# Reading an antibody interface with a Clostridium HypC-family chaperone

The target is a HypC/HybG/HupF family hydrogenase formation chaperone from Clostridium: MCLGVPLKVIKIHGKEAVGEINNITKKIRIDFVPNVQIGDFVMVHAGFALDVMEKEDANETIDILNQVMEKENEL

The starting binder is an antibody Fv with heavy and light variable domains: VH: QVQLVQSGAEVKKPGASVKLSCKASGFTLSKADISWVRQAPGQGLEWMGEIDLEYDFINYAQKFQGRVTITADTSTSTAYMELSSLRSEDTAVYYCARDVLYYDESDYYNVYFIFDSWGQGTLVTVSS VL: DIQMTQSPSSLSASVGDKVTITCHASQGINKQLAWYQQKPGKAPKPLIYAASTLQSGVPSRFSGGGSGADYTLTISSLQPEDFATYYCQQLRNYPFTFGQGTKVEIK

Predicted starting complex, target first:
Amino acid sequence: MCLGVPLKVIKIHGKEAVGEINNITKKIRIDFVPNVQIGDFVMVHAGFALDVMEKEDANETIDILNQVMEKENEL
Amino acid sequence: QVQLVQSGAEVKKPGASVKLSCKASGFTLSKADISWVRQAPGQGLEWMGEIDLEYDFINYAQKFQGRVTITADTSTSTAYMELSSLRSEDTAVYYCARDVLYYDESDYYNVYFIFDSWGQGTLVTVSS
Amino acid sequence: DIQMTQSPSSLSASVGDKVTITCHASQGINKQLAWYQQKPGKAPKPLIYAASTLQSGVPSRFSGGGSGADYTLTISSLQPEDFATYYCQQLRNYPFTFGQGTKVEIK
């Protein structure tokens, strides 16, 4: 499993984009995924979008991440 | 309440430039995305470009690249659009509009956009 | 650029009629579609985002649907105040193109 985070692309300018997960946004580089469009999910590592994910895979990964984060917040 | 109030009508000669203003109130312009859209008489809507002030992105439609400049002054909450080398076919009503993001939990982490607030429009007439 | 084609370009209908307007995109747009109403001399008014979700304050006689490249706007029972031109817009990719518009006239 890659240590990347799935983000939804919501804004694009040149080789930069903005990715969103759970209402949190982060500016990212899209040099490796030049054909990405708004609404695509990308796997992000070290500020770079590395691959475009299928929507179903991205949603599943986000669900798993949310479950892990919820368990870490519970004592 | 959210408002976008635009500058008044302009009459220009071919070859001139025009700079239109769009004063924002009821929201923080420095966190906003403002688009400019024009409509020639009897014609449809044409997107010209945007400025996203949160991320410092400026995007132009290729048709206007080199003639259009979109800027903003957050201290006066005002966006601007300048169109140079005017021609008669640039006669149109020019709108500014705010592009907003909506989160739709029913469509599983998807977000969607719409221009939710529009200025009243500014008529620019280009005639010799 | 993503081309947006509306059909019909214009229509005439009576009060109470069901009206359907279609919007075809030149590629799939993943429900990144908005609908606007414009009356003469006025700015466009937002109606629907995400292809099917009504903006606040929009009457329930308006509905939207579709997926992929094909979308519809429906007015279930046309009212006199619905005389306007309707535009779709894709927000999938730059430039954010509009359909050419559909003028709805009351008979």

The site spans the target's strands around K8 to K27 and I38 to F41, neighbouring loops, and a helical stretch from K55 to D63. Numbering runs sequentially along each chain, without an antibody numbering scheme. Every structure and every effect on binding described here comes from computation, not experiment.

## 1. Light R92->Y

Problem: Estimate whether light R92->Y improves, impairs or maintains binding.

Solution: It likely impairs binding severely. In CDR-L3, light R92 forms a salt bridge with target D40, packs against and hydrogen-bonds to target Q37, and hydrogen-bonds to the backbone of target I38. Tyrosine has no positive charge to offer D40, which may explain the loss, but the candidate yields no reliable pose to inspect.

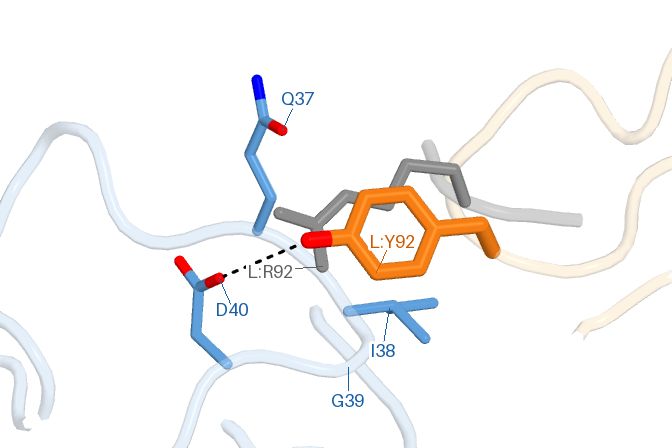
Light R92->Y beside target Q37, I38 and D40, with the old side chain gray, the new one orange and target residues blue. Each close-up shows one of several predicted models, with close polar atoms joined by dashes; a bond that most other predictions lack is treated as absent in the text.

## 2. Light R92->Q

Problem: What is light R92->Q predicted to do to binding?

Solution: It weakens predicted binding sharply, and again the complex cannot be placed with confidence. Glutamine can donate hydrogen bonds, but it is neutral and shorter than arginine. Together, the two replacements suggest that polarity is not enough near target D40, where charge and reach seem to matter.

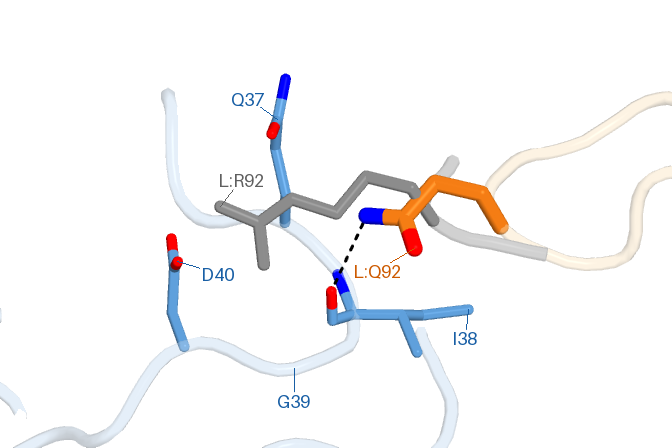
Light R92->Q beside target Q37, I38 and D40.

## 3. Heavy N59->L

Problem: How does modelled binding shift, if at all, with heavy N59->L?

Solution: It shifts far downward. Heavy N59, in CDR-H2, hydrogen-bonds to target H13 and the backbone of target I12. Leucine is similar in size, but its side chain can make neither bond and would probably leave those polar groups without partners. No dependable pose emerges to check this.

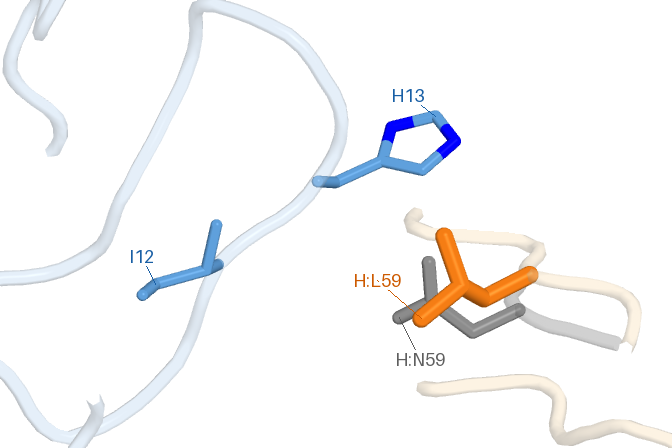
Heavy N59->L beside target I12 and H13.

## 4. Heavy D52->Y

Problem: Suppose you are deciding whether to order heavy D52->Y. Should you expect better or worse binding than from the best design so far?

Solution: Expect much worse. Heavy D52, in CDR-H2, lies against target K11 and forms a salt bridge with it, as does heavy D33. Tyrosine removes a negative charge and adds a bulky ring, and either change could disturb the pairing. The candidate's binding geometry remains uncertain.

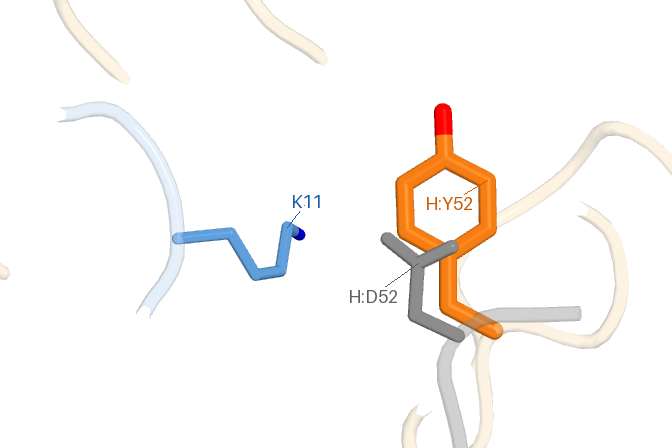
Heavy D52->Y near target K11, with the variant laid onto the earlier design's pose.

## 5. Heavy Y103->R

Problem: Is heavy Y103->R predicted to strengthen or weaken binding?

Solution: It is predicted to strengthen it. The CDR-H3 tyrosine only grazes target E20 and N23. Arginine forms a salt bridge with E20, and both packs against and hydrogen-bonds to N23. A long, positive side chain appears to suit this acidic, polar patch. This candidate becomes the best design so far.

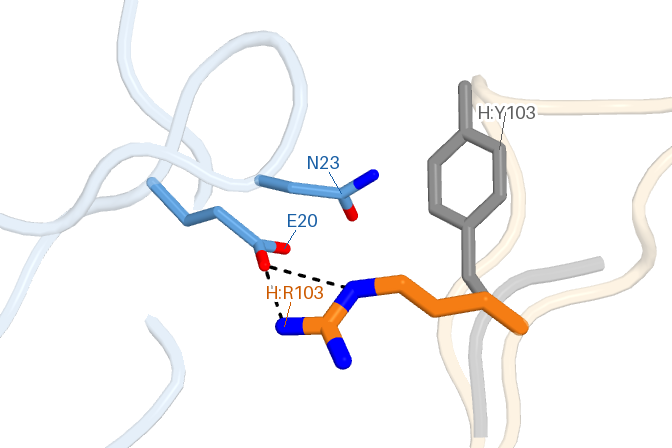
Heavy Y103->R beside target E20 and N23.

## 6. Light Y94->W

Problem: Does light Y94->W weaken computed binding?

Solution: Yes, greatly. Light Y94, in CDR-L3, packs against target I12 and I38, whereas tryptophan loses I38 and just brushes I12. Heavy E50 also loses its salt bridge with target K11, although heavy Y55 gains packing on that lysine. The larger ring presumably fits poorly and unsettles its neighbours.

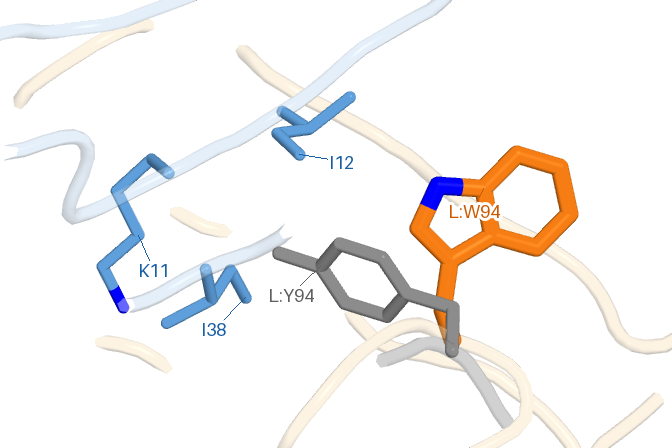
Light Y94->W beside target K11, I12 and I38.

## 7. Heavy F113->Y

Problem: Estimate whether heavy F113->Y improves, impairs or maintains binding.

Solution: It likely improves binding. The CDR-H3 phenylalanine packs against target I10 and I38. Tyrosine keeps the I38 contact and trades packing on I10 for a hydrogen bond to its backbone. The added hydroxyl seems to find a partner on the strand, outweighing a lost hydrogen bond between heavy Y55 and target T25. The mutation joins heavy R103 in the best design so far.

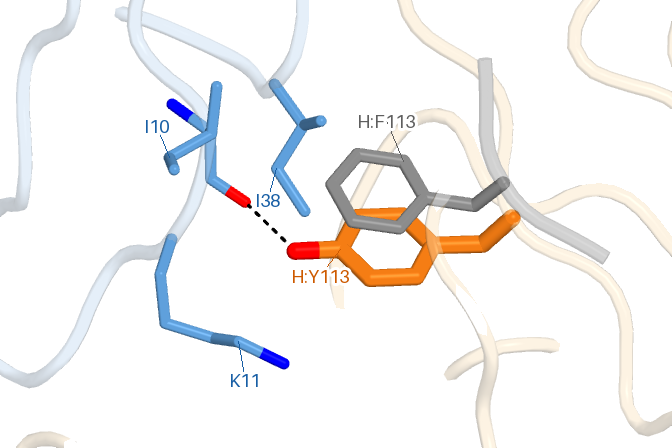
Heavy F113->Y beside target I10, K11 and I38.

## 8. Heavy F57->D

Problem: What does heavy F57->D do to predicted binding?

Solution: It weakens it drastically. Heavy F57, in CDR-H2, lies across target K11, I12, H13, E16, A17, V18 and K27. Aspartate reaches only H13, packing against it and hydrogen-bonding to it. The pose shifts, and hydrogen bonds disappear between heavy Y55 and target K27, heavy N59 and target I12, and light Q32 and target I38. A small charged group apparently cannot replace a broad ring here.

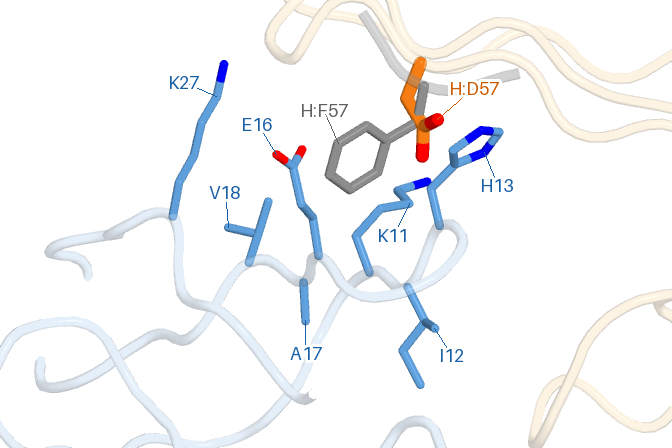
Heavy F57->D with target K11 to H13, E16 to V18 and K27.

## 9. Heavy F57->Q

Problem: Which way, if any, does heavy F57->Q shift modelled binding?

Solution: It shifts downward, though less steeply than with aspartate. Glutamine retains packing only on target H13. Since a neutral replacement also loses ground, charge cannot be the whole story, and the missing ring surface is the likelier common cause.

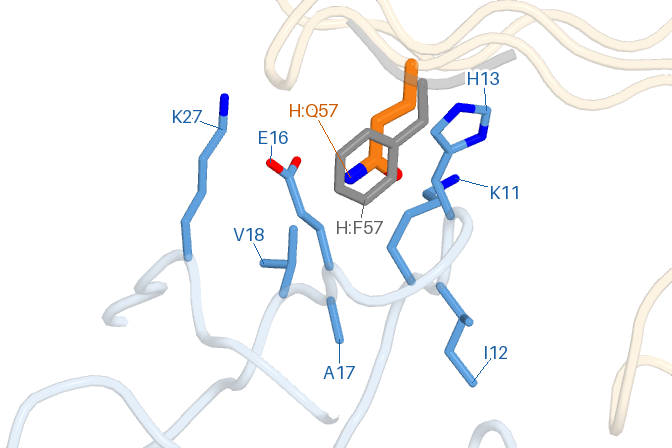
Heavy F57->Q with target K11 to H13, E16 to V18 and K27.

## 10. Heavy V111->Y

Problem: Before ordering heavy V111->Y, would you expect it to bind better or worse than the best design so far?

Solution: The prediction is far worse. Heavy V111, in CDR-H3, packs against target K8, and tyrosine keeps that contact while adding target E20. Heavy Y55 regains its hydrogen bond to target T25, while light Q32 loses its bond to the backbone of target I38. These changes do not explain so large a drop. Crowding within the loop is one possibility.

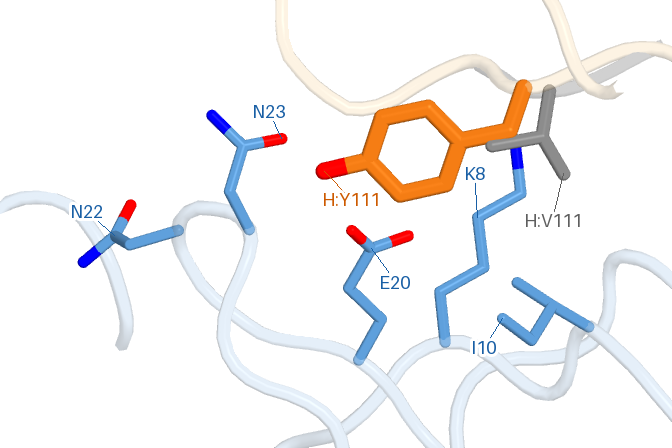
Heavy V111->Y near target K8, I10, E20, N22 and N23.

## 11. Light Y94->F

Problem: Do the predictions show stronger or weaker binding for light Y94->F?

Solution: They show weaker binding, though the fall is smaller than with tryptophan. Phenylalanine likewise loses target I38 and only skims target I12, and the salt bridge from heavy E50 to target K11 again disappears. Heavy Y55 rearranges its contacts, and light Q32 loses its bond to target I38. Excess bulk cannot explain both replacements, so tyrosine's shape and hydroxyl may together keep the ring seated.

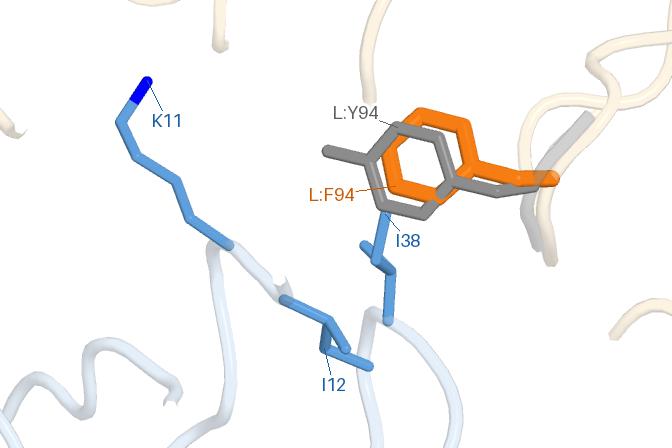
Light Y94->F beside target K11, I12 and I38.

## 12. Heavy R103->Y

Problem: Is heavy R103->Y expected to weaken binding?

Solution: Yes, predicted binding falls. Restoring the original tyrosine removes the salt bridge with target E20 and leaves only glancing contact with target E20, N22 and N23. Heavy Y108 and Y109 pick up contacts with target D63 amid other small rearrangements, but these evidently do not compensate. The reversal supports the value of arginine with heavy Y113 also present.

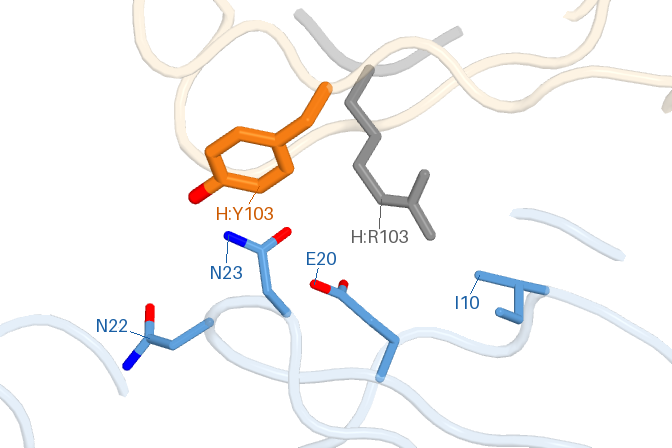
Heavy R103->Y near target I10, E20, N22 and N23.

## 13. Heavy Y108->A

Problem: Estimate whether heavy Y108->A improves, impairs or maintains binding.

Solution: It likely maintains binding. In the best design so far, this CDR-H3 tyrosine makes only marginal contact with target D63 and N66, and alanine has no stable contact at all. Heavy Y109 and V111 lose contacts with target K8, while heavy Y55 and Y109 gain others. The ring seems dispensable, but removing it brings no advantage, so tyrosine stays.

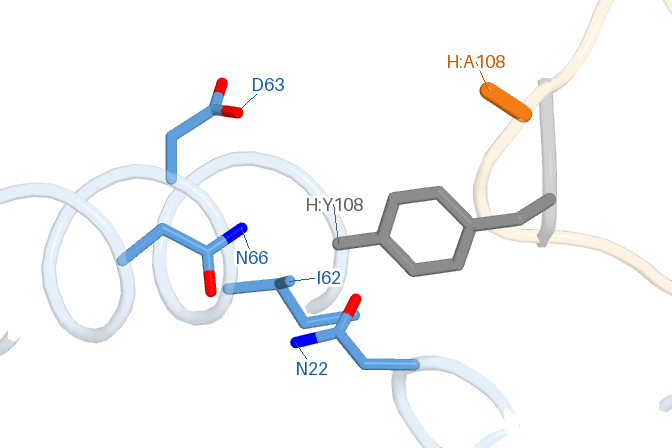
Heavy Y108->A near target N22, I62, D63 and N66.

## 14. Heavy L101->D

Problem: What effect is heavy L101->D computed to have on binding?

Solution: It weakens predicted binding by a wide margin. Heavy L101, in CDR-H3, packs against target I10, whereas aspartate makes no lasting contact with the target. Packing around target K11 reshuffles, and light Q32 loses its bond to target I38. The likely cost is exchanging a hydrophobic contact for a charge that isoleucine cannot stabilize.

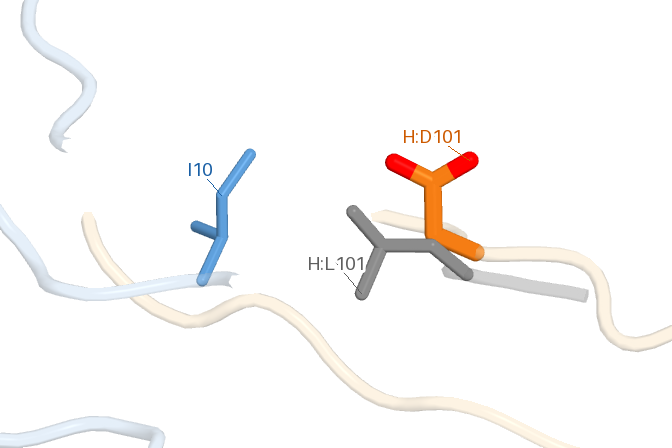
Heavy L101->D beside target I10.

## 15. Heavy F57->L

Problem: Can you tell how predicted binding shifts with heavy F57->L?

Solution: It shifts downward. Leucine packs against target K11 and H13 but misses the rest of the patch that phenylalanine covers, and new packing between heavy Y55 and target I10 does not make up the difference. Taken with aspartate and glutamine, this suggests that the position needs a wide, flat side chain as well as hydrophobicity.

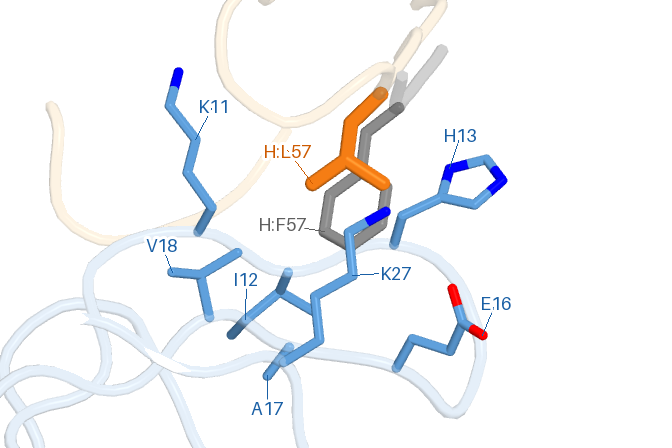
Heavy F57->L with target K11 to H13, E16 to V18 and K27.

## 16. Light L91->F

Problem: If you order light L91->F, should you expect better or worse binding than from the best design so far?

Solution: Expect better, and the mutation is kept. At this CDR-L3 position, both leucine and phenylalanine scarcely reach target I38, so direct contact does not explain the gain. Elsewhere, backbone hydrogen bonding to target K8 passes from heavy Y109 to heavy Y108 and N110. The ring may help position CDR-H3 indirectly.

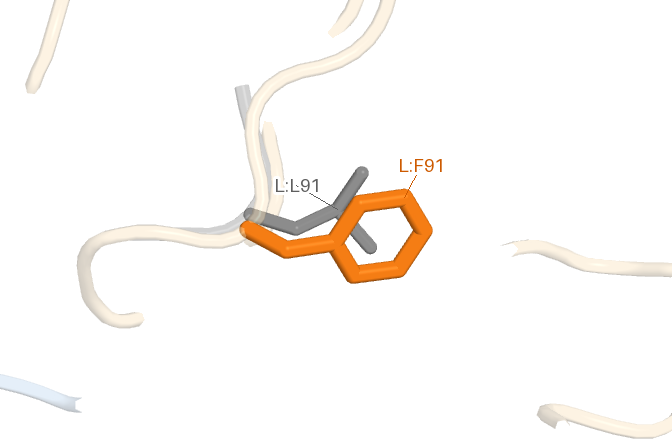
Light L91->F, with no target residue close enough to be drawn.

## The resulting design

The best design overall carries heavy Y103->R/F113->Y and light L91->F. Its interface is modelled with confidence, and its predicted binding is far better than that of the starting design.

Its sequences are: VH: QVQLVQSGAEVKKPGASVKLSCKASGFTLSKADISWVRQAPGQGLEWMGEIDLEYDFINYAQKFQGRVTITADTSTSTAYMELSSLRSEDTAVYYCARDVLYRDESDYYNVYYIFDSWGQGTLVTVSS VL: DIQMTQSPSSLSASVGDKVTITCHASQGINKQLAWYQQKPGKAPKPLIYAASTLQSGVPSRFSGGGSGADYTLTISSLQPEDFATYYCQQFRNYPFTFGQGTKVEIK

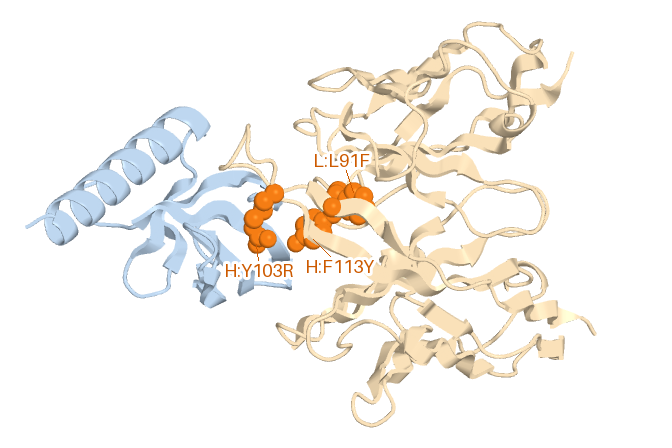
The whole final complex, with the target pale blue, the binder pale orange and the side chains that differ from the start as orange spheres.

## What this target wants from a binder

The predictions favor matched charges: arginine at light 92 for target D40, arginine at heavy 103 for target E20, and aspartate at heavy 52 for target K11. Heavy D33 and E50 also pair with that lysine, although neither is tested by mutation.

Along the target's strands, they favor close packing with well-placed hydrogen bonds. Heavy F57 supplies a broad ring, heavy L101 covers target I10, and light Y94 sits against target I12 and I38. Heavy N59 and Y113 bond to the target's backbone. Phenylalanine is preferred to leucine at light 91, probably for an indirect reason, while the ring of heavy Y108 appears optional.

The predictions argue against removing those paired charges, putting aspartate at heavy 57 or 101, shrinking heavy F57, making heavy 59 nonpolar, or enlarging heavy V111 to tyrosine. Even aromatic rings are not interchangeable: at light 94, tyrosine is favored over both phenylalanine and tryptophan.